The target is a bacterial Nudix hydrolase domain-containing protein: MVPISIKGIVFEDHKVWLRKNERKEWELPGGKLDIGEQPEEAVIRELREELGFDVSVIDIVQSHLYTINHPLTQESNVLVVSYLCNLIDKIGEFEVEGEAGKAEFNSFLISNISELNMPQFYKEGIIKAYNINQRLIKKLV

The starting binder is a nanobody: DVQLQESGGGLVQAGGSLRLSCAASGSFSRFYEMGWWRQAPGKEREFVARITRKGRIFLADSVKGRFTISIDSAENTLALQMNRLKPEDTAVYYCFAWKGREYWGQGTQVTVSS

Modelled complex:
């Protein structure tokens, strides 16, 4: 069975929030779909757990079968499903006690993502989501 | 069907400490996160602290270094240890649980006198 990873695309102004993974690649934040969980529930849960973000789901943006072939990992496939999310609130700041490592998160200008060490399908999905999001903002104004 | 019950509120002098507890009907492991929110008179309910089922802890800036959140899985209770209390911490404190929808306790009053 192919693992399923549910990812959230969250913009703050003209920046997108990303996570650096164990392969030193940037990726969308998110994680595995739990048993009995709808994908929209999963992305909301994961963004709260990883970033402390309270979000709502706007739309599905992309589904892509990603093949991981990295020297530090065995070859594997994962189905990545990405959702455009609206940032409602940031609920506290993550506290890491002692010397425990924390997941590396950062936000990047959309104009700069092309140069990131990130699989191309993520870059394409982010641009697609950005265009959708910008149209929605214009419609409300 | 979820029921949350807070305890441990009361009156305390500034600089003092209180420990709040929250008991849930059933296991806490069914929730994605649990936490504490508070509401002072005339103000909106505000976030205080939360802990996820993976053990990640998030705190409001105003309580960092003073409040500690924890789960006692043996007693199936959520706790909030509040130290160096200030008059501005005066509020009704609500136990909160989340699994896609929100679950709230009845609230317990904490009053910090100067």
């Amino acid at each position: 069975m192919v693992p399923i990873s549910i990812k959230g695309i969250v913009f703050e102004d003209h920046k997108v929030w990303l996570r650096k993974n164990e392969r030193k690649e940037w990726e969308l934040p998110g994680g595995k779909l739990d048993i009995g969980e709808q994908p929209e529930e999963a992305v909301i849960r994961e963004l709260r757990e990883e970033l402390g973000f309270d979000v709502s789901v706007i739309d599905i943006v992309q589904s892509h079968l990603y093949t991981i072939n990295h020297p530090l990992t065995q070859e594997s496939n994962v189905l990545v499903v990405s959702y455009l999310c609206n940032l409602i609130d940031k609920i506290g700041e993550f506290e890491v006690e002692g010397e425990a490592g924390k997941a590396e998160f950062n936000s990047f200008l959309i104009s700069n993502i092309s140069e990131l060490n990130m699989p191309q399908f993520y870059k394409e999905g982010i641009i697609k989501a950005y265009n959708i999001n910008q149209r929605l903002i214009k419609k409300l104004v | 069907d979820v029921q949350l019950q807070e305890s441990g509120g009361g009156l305390v002098q500034a600089g003092g400490s209180l420990r709040l507890s929250c008991a849930a009907s059933g296991s806490f492991s069914r929730f994605y996160e649990m936490g504490w929110w508070r509401q002072a008179p005339g103000k909106e309910r505000e976030f205080v602290a939360r802990i996820t089922r993976k053990g990640r802890i998030f705190l409001a800036d105003s309580v960092k270094g003073r409040f500690t959140i924890s789960i006692d899985s043996a007693e199936n209770t959520l706790a909030l240890q509040m130290n160096r209390l200030k008059p501005e911490d005066t509020a009704v404190y609500y136990c909160f649980a989340w699994k896609g929808r929100e679950y709230w306790g009845q609230g317990t009053q904490v009053t910090v006198s100067s």

Residues are numbered sequentially along each chain, not by an antibody scheme. The site on the target has a helical part, Glu41 to Leu51, and loops that include Asp34, Glu37, Gly52 and the stretch from Ile91 to Glu97. It is rich in acids, interspersed with Arg45, Arg48 and hydrophobic residues such as Ile44, Ile91 and Phe94. The binder meets it with all three CDRs and a little framework.

All structures and binding effects here are computed, and none has been tested by experiment. Each variant is compared with the parent sequence, the best design up to that point.

What happens with R50K+R53E+F58L? The variant is computed to be unfavorable, and its placement on the target is uncertain. In the parent, the binder's Arg50 hydrogen-bonds to the backbone of target Arg48 and Ile91, Arg53 pairs with target Asp34, and Phe58 lies against target Leu51, Gly52 and Gly92 through Phe94. Lysine offers fewer hydrogen bonds, glutamate would repel Asp34, and leucine covers less surface, so any of them could be responsible.

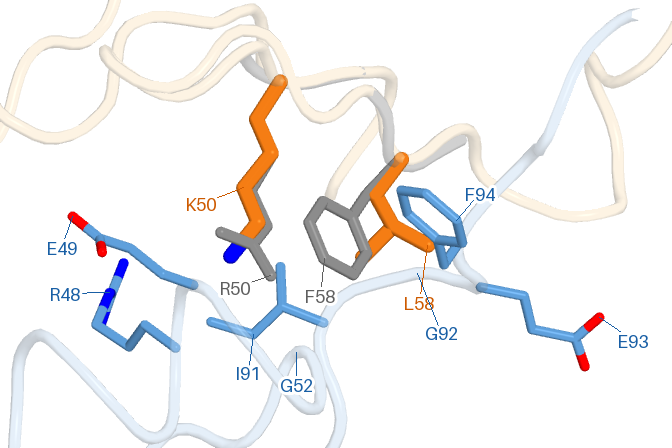
F58L and R50K, laid onto the parent's pose near target Arg48, Ile91 and Phe94, with old side chains gray, new ones orange and target residues blue. Here and below, any dashes link polar atoms that lie close in one sampled model; some don't hold up in repeat predictions, and the text doesn't count them.

How does Y32W+R50K+R53P fare? It comes out behind in the prediction, without a dependable binding geometry. The binder's Tyr32 rests on target Arg45, as tryptophan might too. Proline at 53, however, cannot form the salt bridge to target Asp34, and Arg50 is again replaced. The edits cannot be judged separately.

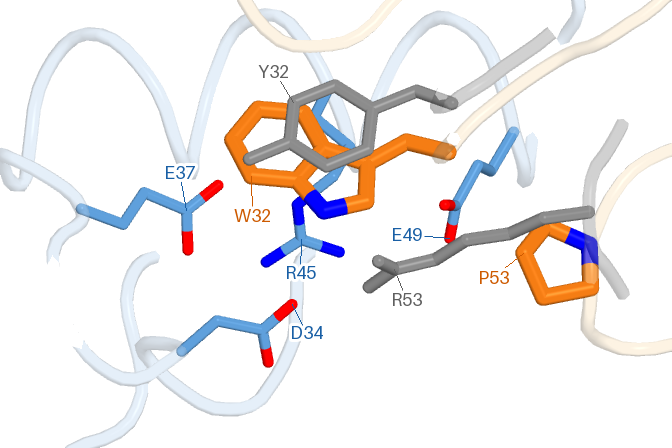
Y32W and R53P near target Asp34, Glu37, Arg45 and Glu49.

What about I57K+F58H+W98Q? These edits are predicted to weaken binding, and the model cannot settle on a complex. The binder's Ile57 bonds backbone to backbone with target Glu95, which lysine could in principle still do. The likelier cost is trading hydrophobic rings for more polar groups, at Phe58 and at Trp98, which covers target Ile44, Arg45 and Arg48.

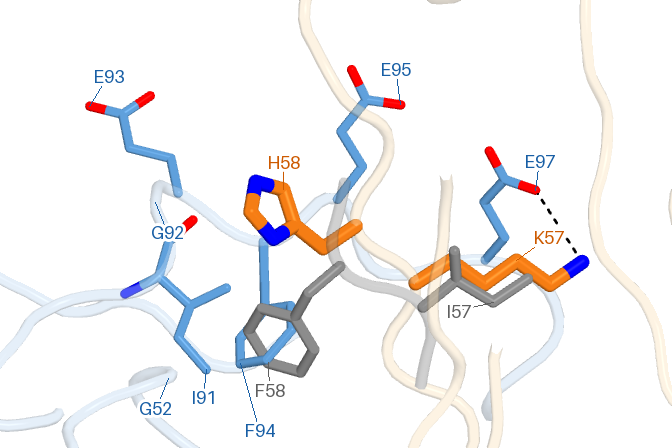
F58H and I57K beside target Gly52, Glu93, Phe94 and Glu95.

What does R56H do alone? It comes out about level in the prediction, so the parent stays. The binder's Arg56 hydrogen-bonds to the backbone of target Glu49 and Glu50 and touches Glu50 and Phe94. Histidine keeps the Glu49 bond and the Phe94 contact but lets go of Glu50, while binder Lys54 gains packing against Glu49. A full positive charge seems dispensable at 56, despite the acidic neighbors.

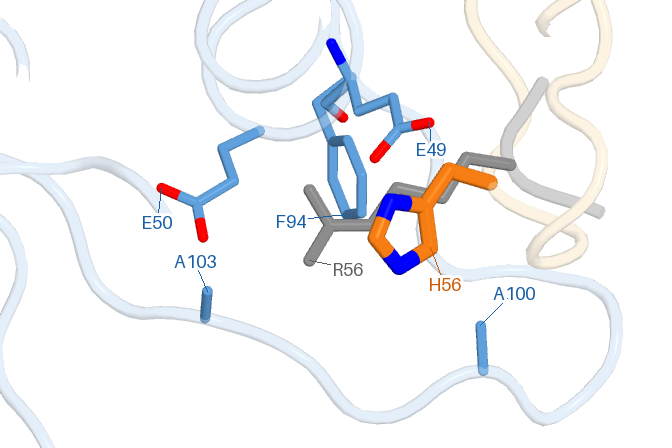
R56H near target Glu49, Glu50 and Phe94.

Where does Y32N+F58W+L59I land? It comes out ahead in the prediction and becomes the parent sequence. The binder's Asn32 still touches target Arg45, and Ile59, like the leucine before it, bonds to the backbone of target Glu93 and rests against Glu95. Trp58 gives up target Gly92 and reaches Glu50, keeping Leu51, Gly52, Glu93 and Phe94. The broader ring may fit this patch better, though no variant isolates it.

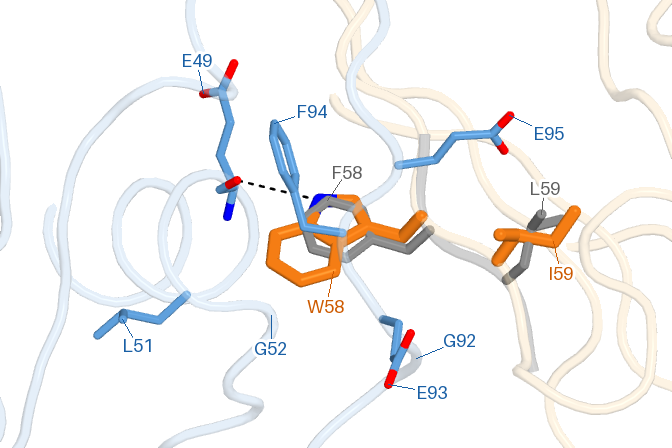
F58W and L59I near target Leu51, Gly52, Glu93, Phe94 and Glu95.

What follows from E33A+I57L+I59F? The variant falls far behind in the prediction, with no trustworthy arrangement of the two chains. Alanine cannot make the salt bridge from binder Glu33 to target Arg48. Binder Ile57 and Ile59 pair with the backbone of target Glu95 and Glu93, and replacing these beta-branched residues, which favor an extended chain, may loosen that pairing too.

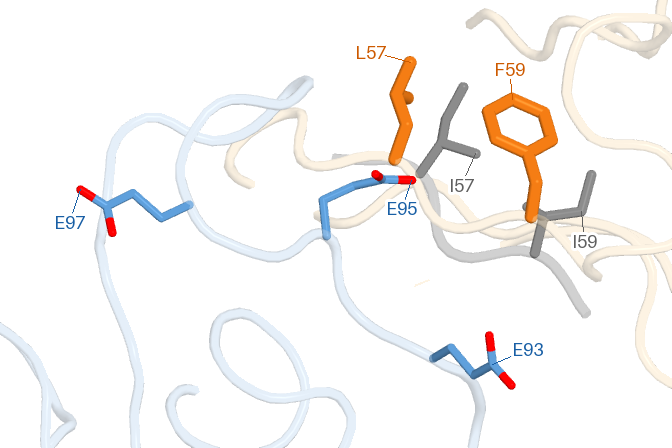
I57L and I59F alongside target Glu93, Glu95 and Glu97.

Suppose the edits are R50K+I57V+I59F? This is computed to be strongly unfavorable, and the docking is unreliable. In this parent, binder Arg50 bonds to the backbone of target Arg48 and leans on Ile91, while both isoleucines touch target Glu95. Valine is a mild substitution, so suspicion falls more on the lost guanidinium group or the bulky Phe59, each present in an earlier setback.

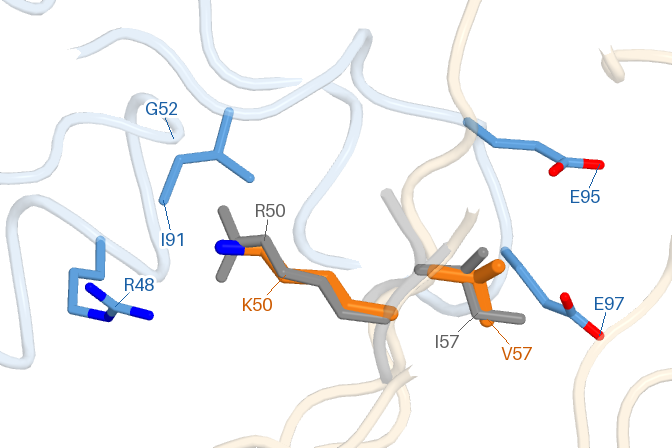
R50K and I57V, laid onto the parent's pose near target Arg48, Ile91 and Glu95.

How does the binder respond to T52I+K54V+W98E? Binding is predicted to weaken greatly, and no clear binding mode emerges. Binder Thr52 touches target Glu49, and Lys54 now forms salt bridges with target Glu46 and Glu49, so the first two edits present hydrocarbon to acids. Glu98 might seem suited to target Arg45 and Arg48, but it sacrifices the ring that covers them and Ile44.

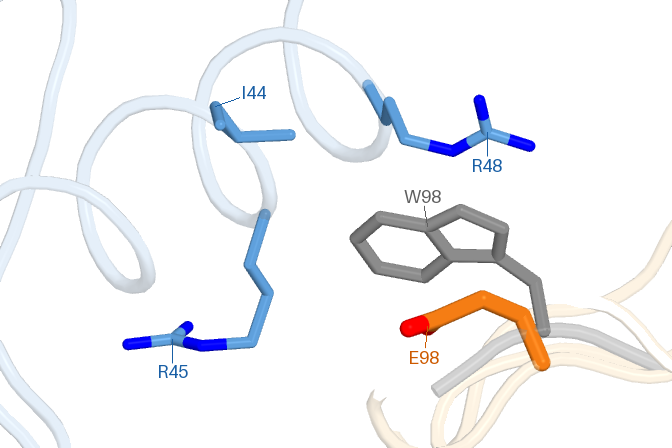
W98E, laid onto the parent's pose near target Ile44, Arg45 and Arg48.

And R50I+R53H+W58H? The prediction puts it far behind, with the binder's position left in doubt. Isoleucine cannot reproduce binder Arg50's side-chain hydrogen bonding to target Arg48. A mostly neutral histidine is a poor substitute in Arg53's salt bridge to target Asp34, and at 58 it spans much less than tryptophan. All three could contribute.

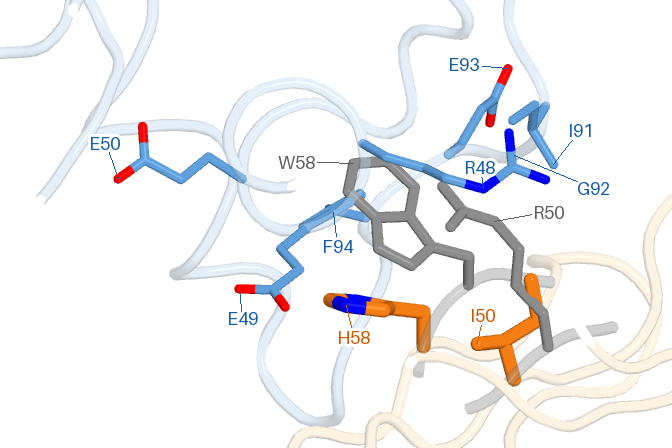
W58H and R50I near target Arg48, Glu50, Ile91 and Phe94.

What is the effect of W98Q by itself? It is predicted to weaken binding sharply, leaving no well-defined complex. Here a single edit bears the result. Binder Trp98 lies on target Ile44, Arg45 and Arg48, and an indole suits both hydrocarbon and the flat, charged ends of arginines. Glutamine can hydrogen-bond, but evidently cannot replace that broad face.

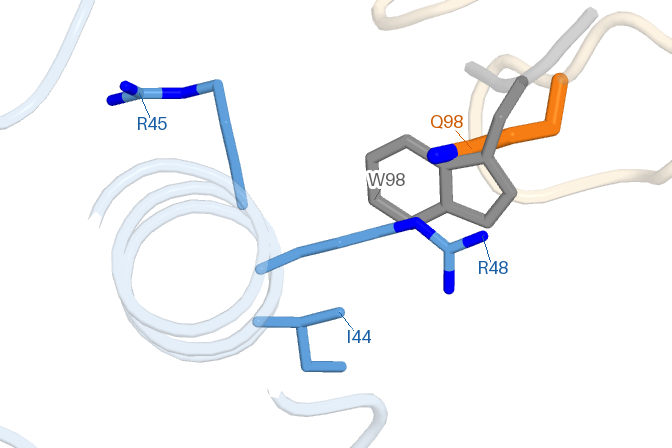
W98Q facing target Ile44, Arg45 and Arg48.

What does the single edit K54Y bring? It too is computed to be highly unfavorable, with an unresolved pose. Binder Lys54 sits near the like charge of target Arg45, but bridges to Glu46 and Glu49. Tyrosine removes both the repulsion and the attraction while adding bulk. The result suggests that the salt bridges, or lysine's slender shape, matter more than the repulsion.

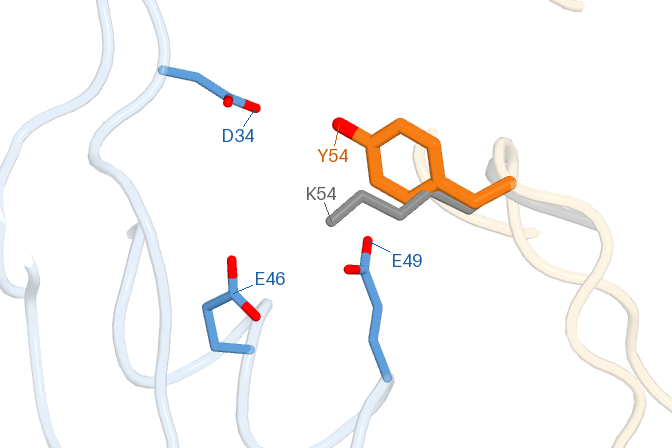
K54Y near target Asp34, Glu46 and Glu49.

How do E33D+R56I+W58I work together? They come out far behind in the prediction, and the interface cannot be modeled reliably. Aspartate keeps binder Glu33's charge but may fall short of target Arg48. Isoleucine at 56 has no side-chain donor for the backbone of target Glu49 and Glu50, and at 58 it lacks the flat surface that lies against target Gly52 and Phe94.

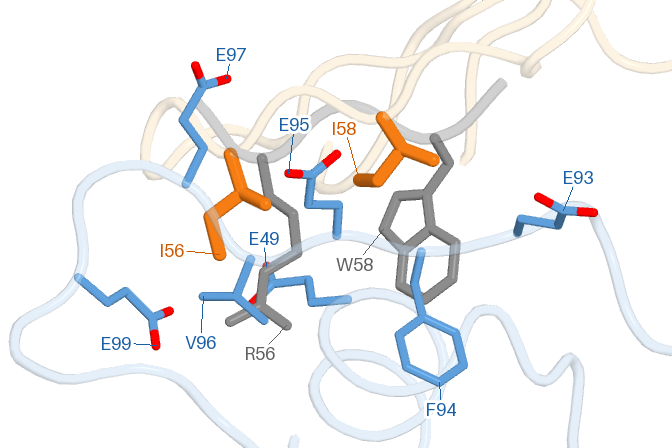
W58I and R56I near target Glu49, Glu93, Phe94 and Glu95.

What becomes of R50K+G55P+R56M? A large weakening of binding is predicted, with no settled orientation. Binder Gly55 makes no lasting contact with the target, but proline there could distort the CDR2 turn. Methionine lacks the hydrogen-bond donors that Arg56 offers target Glu49 and Glu50, and the recurring Lys50 further clouds the cause.

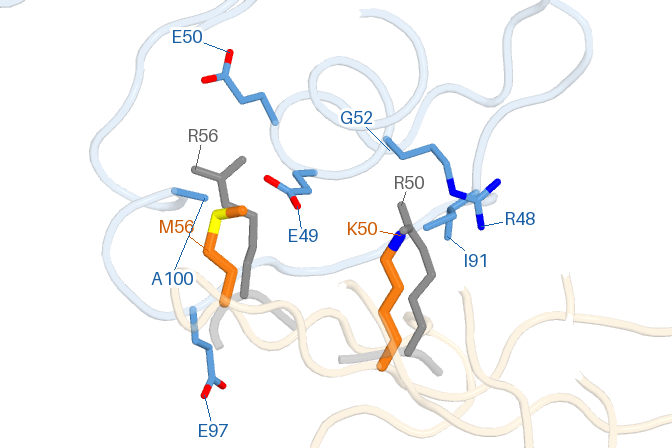
R56M and R50K near target Arg48, Glu49, Glu50 and Ile91.

What should we expect from R50S+R56Y+W58Y? The combination is computed to be very unfavorable, and its placement is doubtful. The tyrosines could plausibly retain some of the contact that binder Arg56 and Trp58 make with target Phe94. Serine, though, is probably too short to reach target Arg48 and Ile91 as Arg50 does, so this says little about either tyrosine alone.

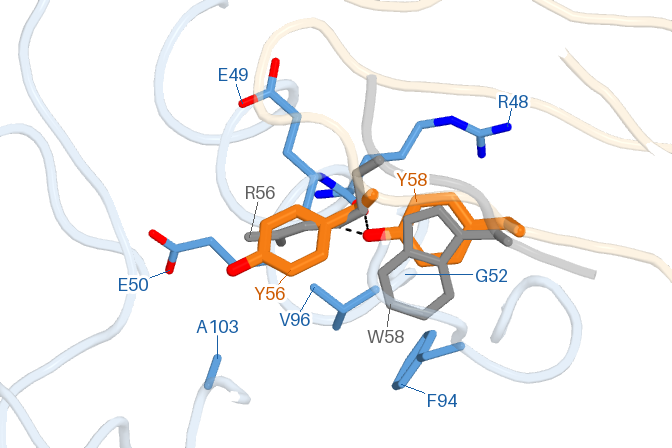
W58Y and R56Y near target Glu49, Glu50, Gly52 and Phe94.

Where does N32Y+R56H+F96W leave us? It is predicted to strengthen binding and is carried forward. The restored binder Tyr32 keeps target Arg45 and adds a hydrogen bond to Glu37. His56 trades arginine's backbone bonds for hydrogen bonds to target Glu50 and the backbone of Gly98, and touches Glu49, Phe94 and Glu97. Trp96, like phenylalanine, only grazes target Arg48.

Nearby, binder Glu33 gains packing on target Arg48, and Lys54 a backbone hydrogen bond with Glu49. Since R56H was neutral in an earlier parent, the gain may lie in the other edits or in the combination.

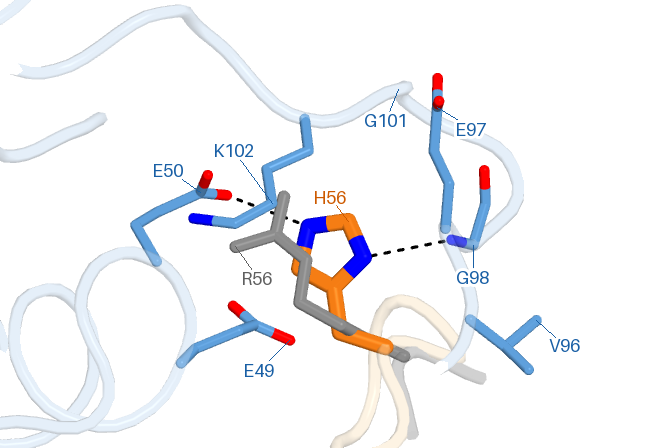
R56H near target Glu49, Glu50, Glu97 and Gly98.

What comes of W58F+I59L+W98F? These conservative edits land far behind in the prediction, without a credible pose. Binder Trp58 now hydrogen-bonds to the backbone of target Glu49, which a phenyl ring cannot do. Yet Phe58 and Leu59 both served in the starting design, which points tentatively to Phe98 covering target Ile44, Arg45 and Arg48 less well than tryptophan.

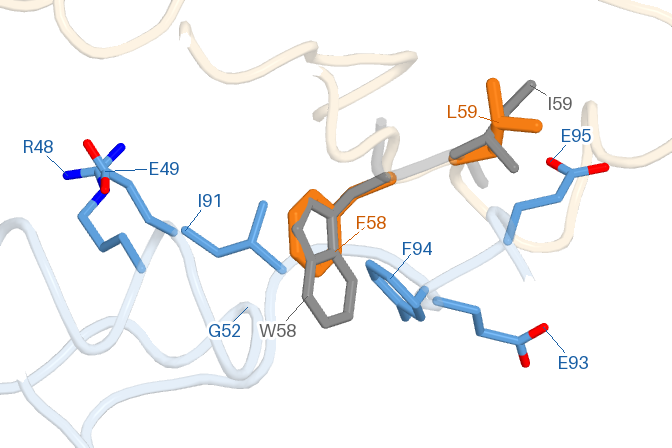
W58F and I59L near target Glu49, Glu93, Phe94 and Glu95.

What does M34V do? It is computed to be favorable and joins the parent sequence. Neither methionine nor valine at binder position 34 makes a persistent contact with the target, so contacts do not explain the gain. Valine may help position the neighboring Tyr32 and Glu33, but that is conjecture.

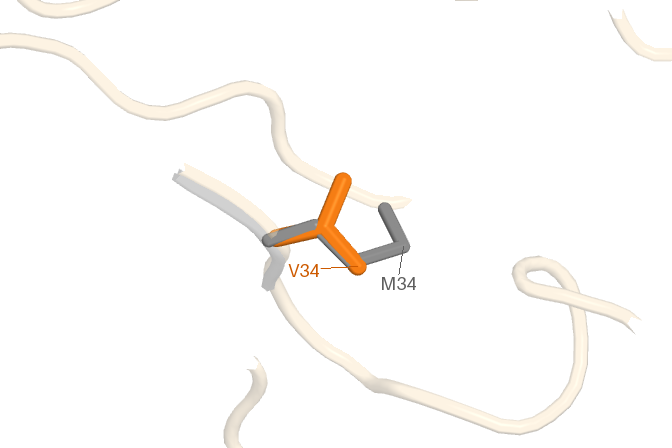
M34V, with no target residue close enough to be drawn.

How does Y32D+R50S+W98L turn out? It is predicted to weaken binding severely, and the complex is poorly determined. Aspartate puts a negative charge where binder Tyr32 bonds to target Glu37. Serine likely forfeits Arg50's bonds to the backbone of target Arg48 and Ile91, and leucine offers target Ile44, Arg45 and Arg48 no aromatic face. The parent is retained.

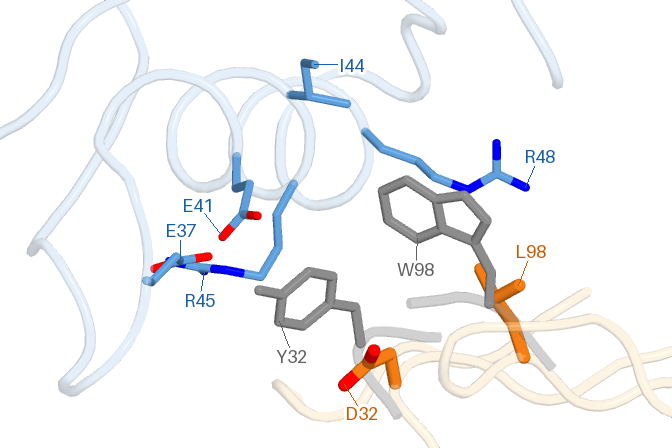
W98L and Y32D near target Glu37, Ile44, Arg45 and Arg48.

The best design overall carries M34V+R56H+F58W+L59I+F96W, with position 32 back at tyrosine. It comes out far ahead of the start in the prediction, with a confidently modeled interface. Its sequence is: DVQLQESGGGLVQAGGSLRLSCAASGSFSRFYEVGWWRQAPGKEREFVARITRKGHIWIADSVKGRFTISIDSAENTLALQMNRLKPEDTAVYYCWAWKGREYWGQGTQVTVSS

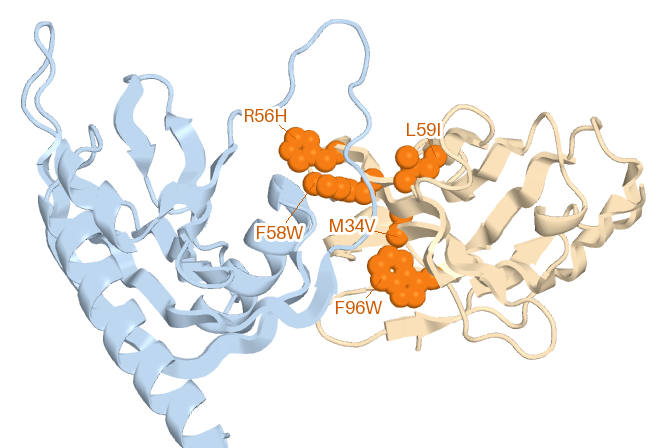
The final complex, with the target pale blue, the binder pale orange and side chains that differ from the start as orange spheres.

So what does this target want? The predictions favor a broad aromatic at binder position 98, over target Ile44, Arg45 and Arg48, and lysine at 54, against target Glu46 and Glu49. Single edits support both. They also favor tryptophan at 58, between the target's helix and its Phe94 loop, and an extended backbone at Ile57 and Ile59, paired with target Glu95 and Glu93. Position 56 accepts a hydrogen-bond donor, histidine or arginine. Tyrosine at 32 reaches target Glu37, and valine is preferred at 34, away from the interface.

On the weaker evidence of combined edits, the predictions favor keeping binder Arg50 for its bonds to the target backbone, Glu33 opposite target Arg48, and Arg53 opposite target Asp34. Framework Phe47 on target Ile91 and Lys64 on target Glu93 complete the modeled interface, but are never varied. The changes to avoid are shrinking the tryptophans, removing charges that have partners, and putting proline into CDR2.